Q: What chemical problem does this site on a bacterial metalloregulator, an ArsR/SmtB family transcription factor, pose for a binder?

A: The surface is mostly helical, with leucines and valines lying among charged and polar side chains. A binder has to cover the nonpolar parts while leaving the charges either paired or in water. Every structure and effect described here is a prediction, and none rests on a binding measurement.

Q: The target sequence is: MIDQELLQQTVRCLKALSHPTRLGILCLLRDGEKTVCELQERLGCTQSNISQHLSIMRDRNVLTTRKESNQVFYDVKNPELFRVLDVIREVYCDFQAA

The starting design, a 91-residue minibinder, is: DPVRELISNMEALKKDPERLLRYLADMSQANAGERPLLSKLYALAHQLVSVAYKLRTGEISPAEAERGYLDVQATADKLEAEIEADRKANQ

Computed backbone of the complex, before any changes:
């Protein structure tokens, strides 16, 4: 029996991991939810660029959002996807160098 | 569940990318007859790992990897559509 939801989410994860900025976003979210400002600061990209990627990932149900006061927090919708992320990071290897 | 099994086996082989790639290709072929969507998931994973590994080893340039990643995204879009179509056909 195949879990249809997990099948769909795994495809979306592999798609997201095929972009350096989105890979970076997922890596940063591994230790918890983050605001746009936190992600932008850590990735060193423009606000326009990161907002575009976050919007795409949310609309495709890779990320979820939570509002608190005047802030929007982003998190991964399905934590199982971090196992796939870890595989791709290991294949690259040099993201964890130095 | 076969998808969880795929994820677990990728995790077990993550430190040996050449063996991981052979595994993904073999499983894609093995499932092509009875589980075509699962077969295509294995193929998609193989495609992504292949681009990542070739970039790491220097076999392809960053520009070539960028094109490879775009191809992965297109394959994923097609597979998403096939999954939805299969779900409706089996209702």
């Amino acid at each position: 029996m195949i879990d249809q939801e997990l099948l769909q989410q795994t495809v979306r994860c592999l798609k997201a991991l095929s972009h350096p900025t989105r890979l970076g976003i997922l890596c940063l979210l591994r230790d918890g939810e983050k605001t746009v400002c936190e992600l932008q600061e850590r990735l060193g990209c423009t606000q326009s660029n990161i907002s575009q990627h976050l919007s795409i990932m949310r609309d495709r149900n890779v990320l979820t959002t939570r509002k608190e006061s005047n802030q929007v927090f982003y998190d991964v919708k399905n934590p199982e996807l971090f196992r796939v992320l870890d595989v791709i990071r290991e294949v690259y290897c040099d993201f964890q160098a130095a | 569940d076969p998808v969880r099994e795929l994820i677990s086996n990728m995790e077990a082989l993550k430190k040996d990318p050449e063996r991981l790639l052979r595994y993904l290709a073999d499983m894609s072929q093995a499932n092509a007859g009875e589980r075509p969507l699962l077969s295509k998931l294995y193929a998609l994973a193989h495609q992504l790992v292949s681009v990542a590994y070739k970039l790491r080893t220097g076999e392809i340039s960053p520009a070539e990897a960028e094109r490879g990643y775009l191809d992965v995204q297109a394959t994923a879009d097609k597979l998403e559509a096939e999954i939805e179509a299969d779900r409706k056909a089996n209702q």

Each mutant is compared with the template, the best design so far, which begins as this sequence. Binder K14, in helix 1, lies against target V87 and E90. What does K14E do?

A: Predicted binding is essentially unchanged. Glutamate keeps both neighbors, despite bringing a like charge close to target E90, so a positive charge seems unnecessary here.

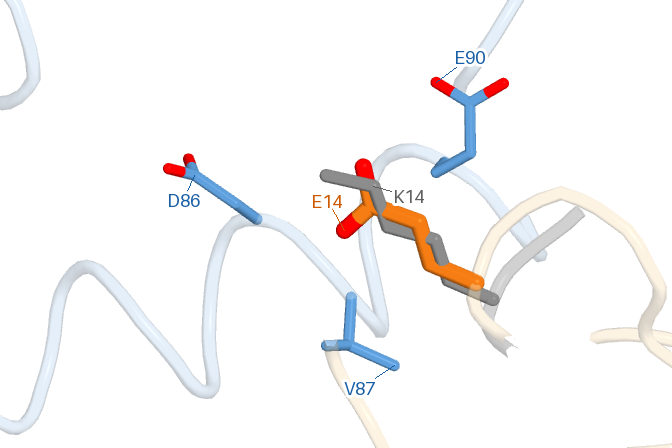
Binder K14E near target D86, V87 and E90, with the old side chain gray, the new one orange and target residues blue. The close-ups each come from a single predicted structure, whose polar contacts are dashed; the text follows the consensus of the predictions, so the two can differ.

Q: And K14L, replacing that same lysine beside target V87 and E90?

A: Predicted affinity decreases. Leucine touches the same residues, so contacts alone don't explain it. Since lysine and glutamate both serve, the position may prefer a polar tip.

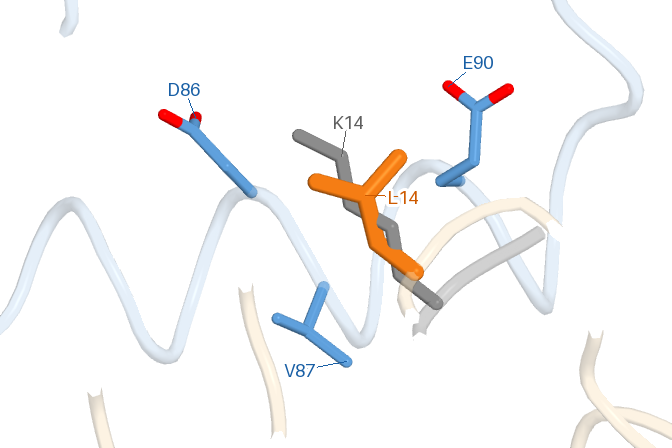
Binder K14L with target D86, V87 and E90.

Q: In helix 4, binder L79 rests on target V11. How does L79F fare?

A: About the same in predicted binding. Phenylalanine still meets target V11, suggesting that either hydrophobic side chain can cover it.

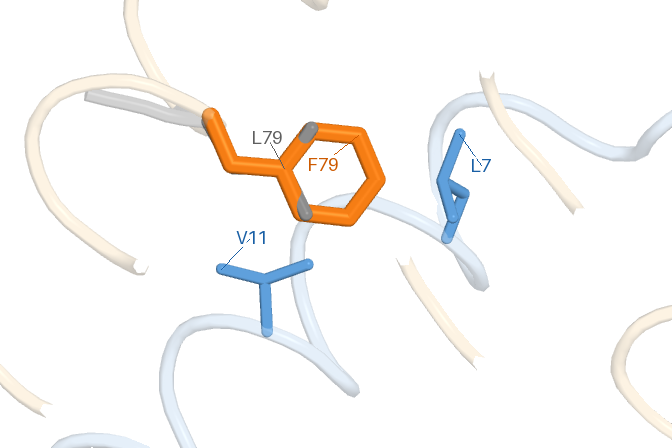
Binder L79F beside target L7 and V11.

Q: What about V72I, where the binder's valine contacts target S18?

A: Predicted affinity holds steady. Isoleucine contacts the same serine, and its extra carbon appears to add little.

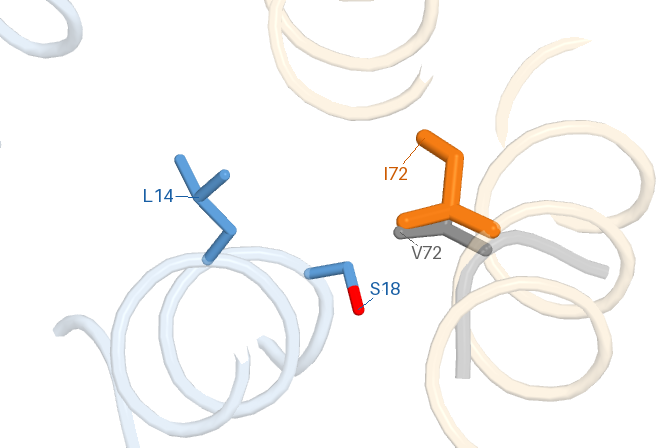
Binder V72I with target L14 and S18.

Q: Binder R4, in helix 1, touches target L6 and forms a salt bridge with target E80. What happens with R4K?

A: The mutation leaves predicted binding much as it was. Lysine retains the contact with target L6 but loses the salt bridge, which implies that this ion pair contributes little.

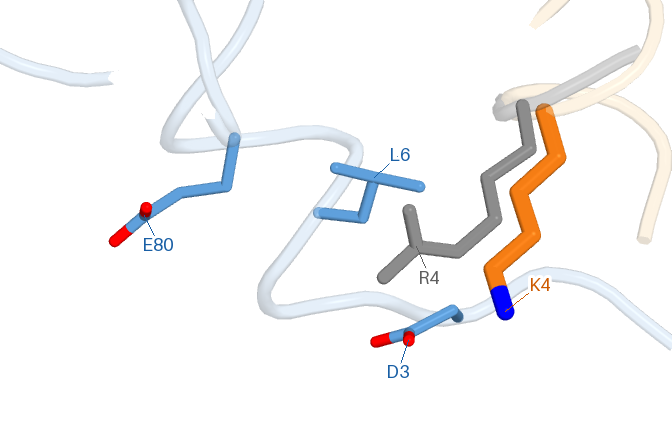
Binder R4K near target D3, L6 and E80.

Q: A turn along, binder I7 sits against target R83 and V84. What does I7R do?

A: There is no appreciable change in predicted affinity. Arginine touches target L6 and V84, while binder R4 loses its salt bridge. Arginine's long hydrocarbon stem may stand in for isoleucine.

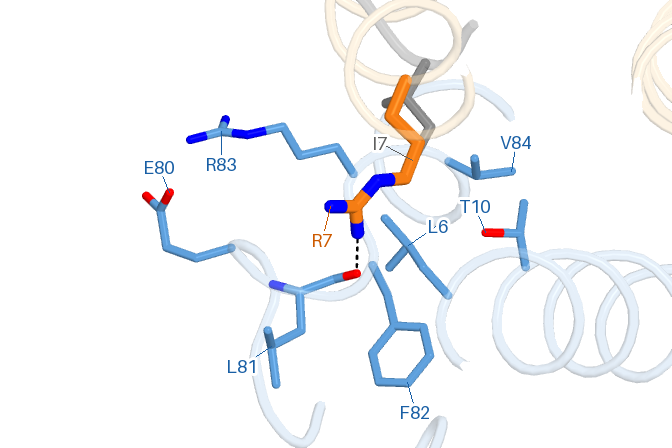
Binder I7R among target L6, E80, R83 and V84.

Q: Binder P2 begins helix 1, touching target I2. How does P2W compare?

A: Predicted binding is reduced. Tryptophan reaches target I2, L6 and L7, but binder D1 loses its hydrogen bond to the backbone of target D3, and binder V3 and R4 lose contacts too. The bulky ring probably displaces its neighbors.

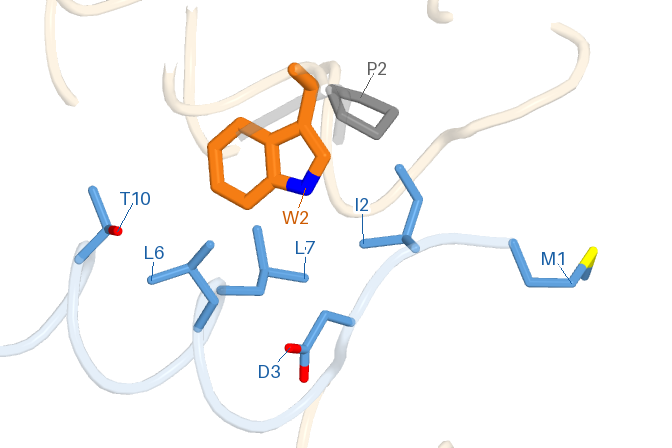
Binder P2W with target I2, D3, L6 and L7.

Q: Back at binder I7, against target R83 and V84, what about I7D?

A: This mutant's predicted affinity decreases. Aspartate touches only target R83, and binder V3 comes away from target L6 and L7. Unlike isoleucine or arginine, it presumably has too little hydrocarbon to cover target V84.

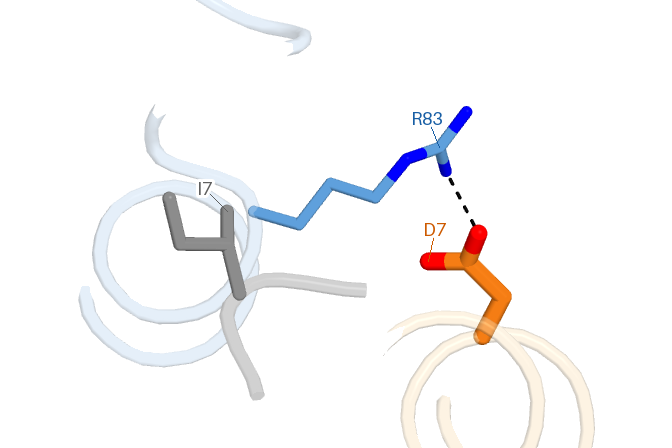
Binder I7D beside target R83, with the old binder laid onto the new pose.

Q: And P2M, replacing the binder proline that meets target I2?

A: Predicted binding stays about level. Methionine keeps that contact, and binder D1 keeps its hydrogen bond. A flexible chain may fit more easily than tryptophan's rigid ring.

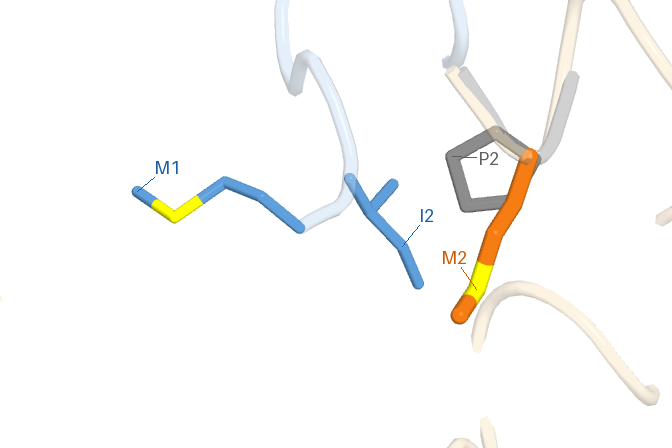
Binder P2M next to target M1 and I2.

Q: Binder A76, in helix 4, faces target K15. What follows from A76M?

A: A decrease in predicted affinity. Methionine contacts target L14 and S18 as well as K15, so touching more residues is no guarantee of benefit. It may crowd a spot where alanine lets the helices approach closely.

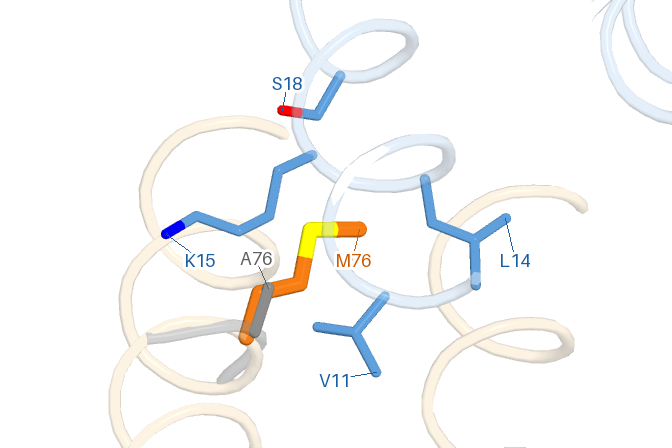
Binder A76M with target V11, L14, K15 and S18.

Q: How about R4L, replacing the binder arginine that touches target L6 and pairs with target E80?

A: Predicted binding is improved, and this mutant becomes the template. Leucine lies against target L6 with no salt bridge. Lysine also gives up that bridge without any gain, so the benefit probably comes from putting a wholly nonpolar side chain beside the target's leucine.

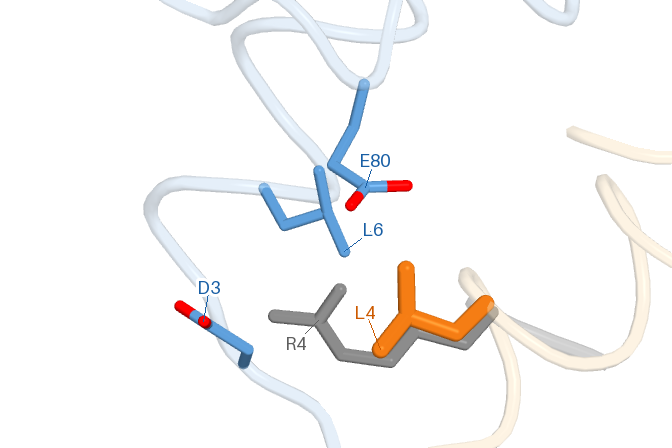
Binder R4L near target D3, L6 and E80.

Q: The binder's own E80, in helix 4, leans on target R12 and forms a salt bridge with it. What does E80D do?

A: Predicted affinity increases, so the template now carries R4L and E80D. Aspartate keeps the interactions with target R12, adding a salt bridge to target R60 and a hydrogen bond to target Q8. The shorter chain seems to place its carboxylate better among these partners. Contacts also shift elsewhere: binder R35 and L38 reach target I2, while binder Y53 and L55 leave target V91 and Y92.

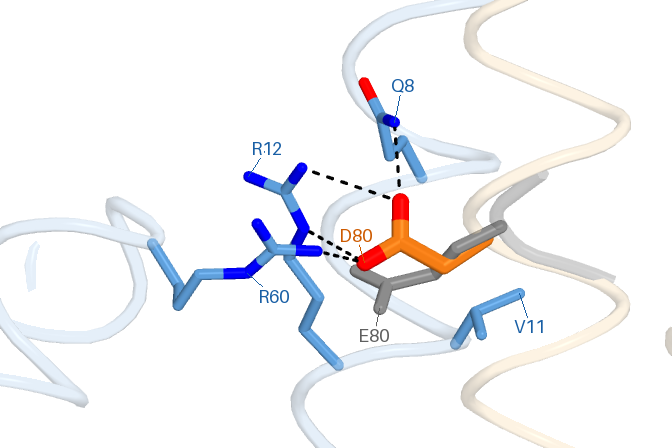
Binder E80D with target Q8, V11, R12 and R60.

Q: On this template, binder P2 still touches target I2. What is the effect of P2K?

A: Predicted binding is sharply reduced. Lysine keeps the contact and gains a backbone-to-backbone hydrogen bond with target M1, so the local contacts don't account for the loss. One possibility is that positive charge is unfavorable at the start of a helix, where proline sits well.

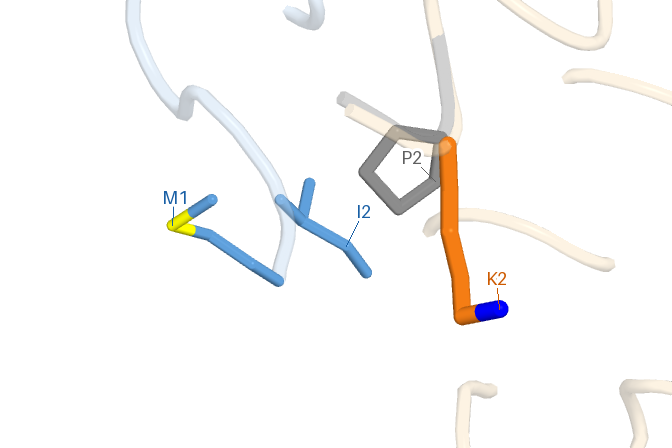
Binder P2K next to target M1 and I2.

Q: Binder E11, in helix 1, forms a salt bridge with target R83. And E11R?

A: Predicted affinity decreases steeply. The new arginine pairs with target D86 and touches target V87, but sits close to the like charge of target R83, which also loses its hydrogen bond with binder S8. Repulsion and the lost bonds likely outweigh the new pair.

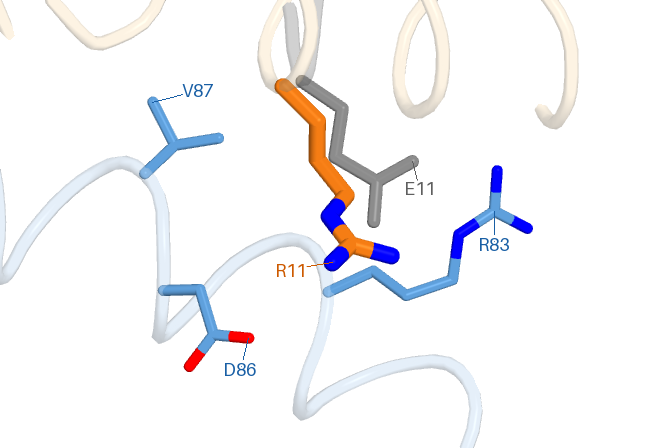
Binder E11R with target R83, D86 and V87.

Q: Binder V3 nestles against target L6, L7 and T10. How does V3I fare?

A: Its predicted binding is comparable to the template's. Isoleucine keeps target L6 and L7 and trades T10 for I2, apparently an even exchange.

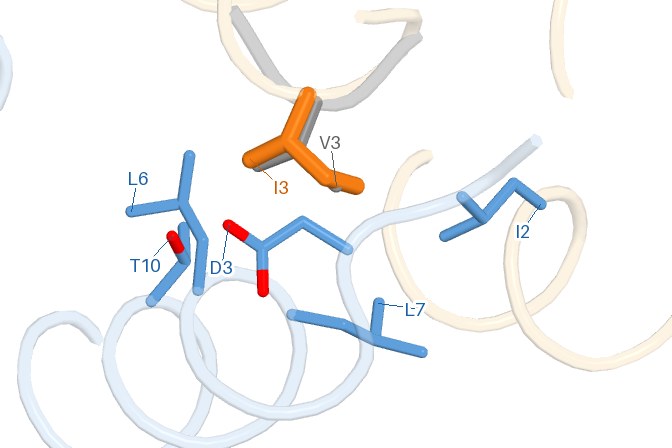
Binder V3I among target I2, L6, L7 and T10.

Q: Binder S8 makes a hydrogen bond to target R83. What about S8D?

A: Predicted affinity hardly moves. A salt bridge replaces the hydrogen bond, and the added attraction may be offset by the cost of drawing a carboxylate partly out of water.

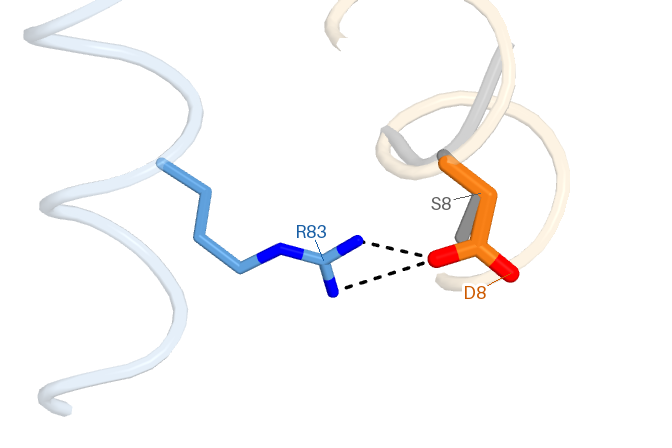
Binder S8D beside target R83.

Q: Binder D86, late in helix 4, only grazes target Q4. What does D86S do?

A: It greatly reduces predicted binding. Serine forms a hydrogen bond to target Q4, but the binder shifts on the target, and binder D1, P2 and V3 lose contacts with target D3, I2 and L7, respectively. That rearrangement may be the cost, though the contacts don't show why it happens.

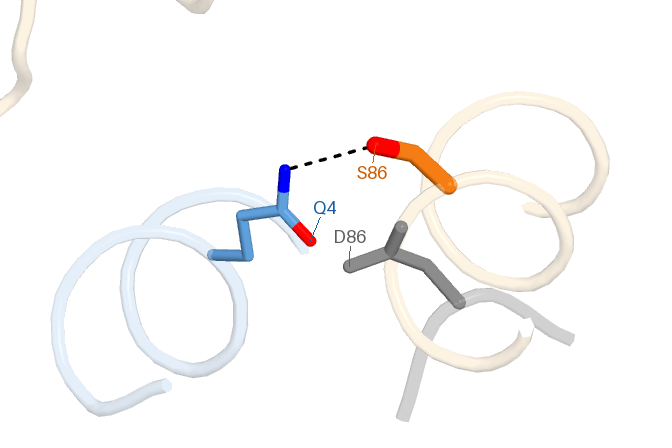
Binder D86S near target Q4, with the old binder laid onto the new pose.

Q: Binder D80 engages target Q8, R12 and R60. How does D80Y compare?

A: The decrease in predicted affinity is large. Tyrosine lies against target Q8, V11 and R12 and makes a hydrogen bond to that arginine, but the salt bridges are gone. Both acids do better here, which points to negative charge as the important feature.

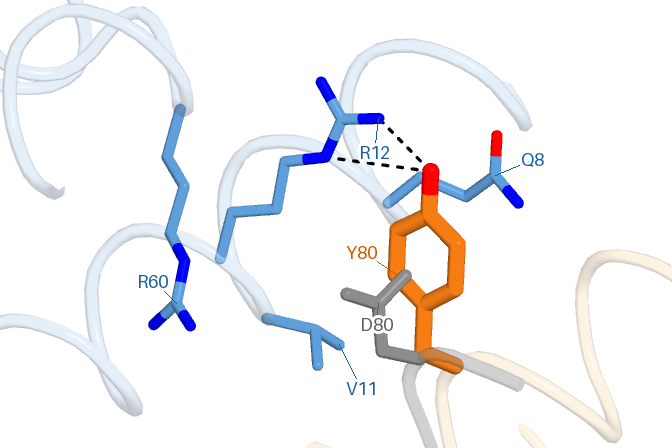
Binder D80Y with target Q8, V11, R12 and R60.

Q: Binder L37, in helix 3, contacts target L7. What happens with L37F?

A: Predicted binding is effectively unchanged. Phenylalanine covers target L7 while binder L41 loses touch with it, so the ring may simply redistribute the nonpolar contact.

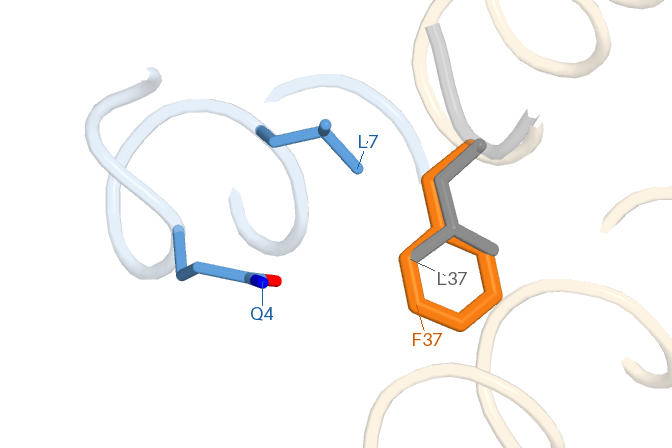
Binder L37F beside target Q4 and L7.

Q: Which design comes out best overall?

A: The template carrying R4L and E80D, whose predicted binding is greatly improved over the starting design. Its sequence is: DPVLELISNMEALKKDPERLLRYLADMSQANAGERPLLSKLYALAHQLVSVAYKLRTGEISPAEAERGYLDVQATADKLDAEIEADRKANQ

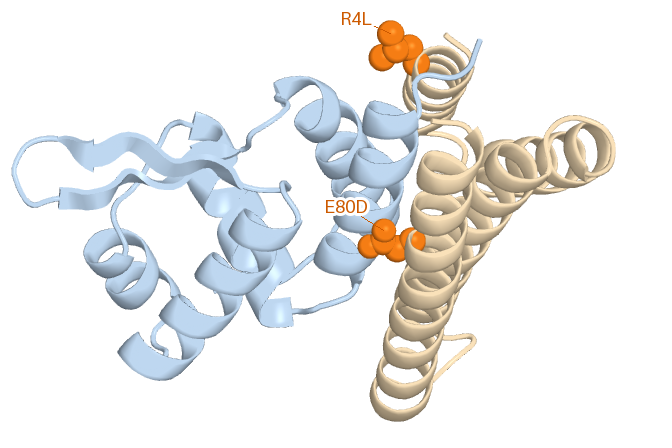
The whole final complex, with the target pale blue, the binder pale orange and the side chains from R4L and E80D as orange spheres.

Q: What does this target want from a binder?

A: The predictions favor a nonpolar core with matched charges around it. In helix 1, binder V3, L4, I7 and M10 cover target L6, L7, V84 and V87. Position 4 does best with leucine, and position 7 seems to need a substantial hydrocarbon portion. In helix 3, binder L37, L41, L44 and L48 cover target L7, V11, L14 and I88, although among these only position 37 is varied.

At the charged sites, the predictions favor an acid at binder position 80, preferably aspartate, facing target Q8, R12 and R60, and glutamate at binder position 11, facing target R83. They also favor keeping binder A76 small, position 14 polar and D86 in place, with proline or methionine at position 2.

Modestly larger hydrophobic residues at binder positions 3, 37, 72 and 79 bring no predicted gain. The binder changes that the predictions argue against are tryptophan or lysine at 2, aspartate at 7, arginine at 11, leucine at 14, methionine at 76, tyrosine at 80 and serine at 86, even though most of them offer new contacts.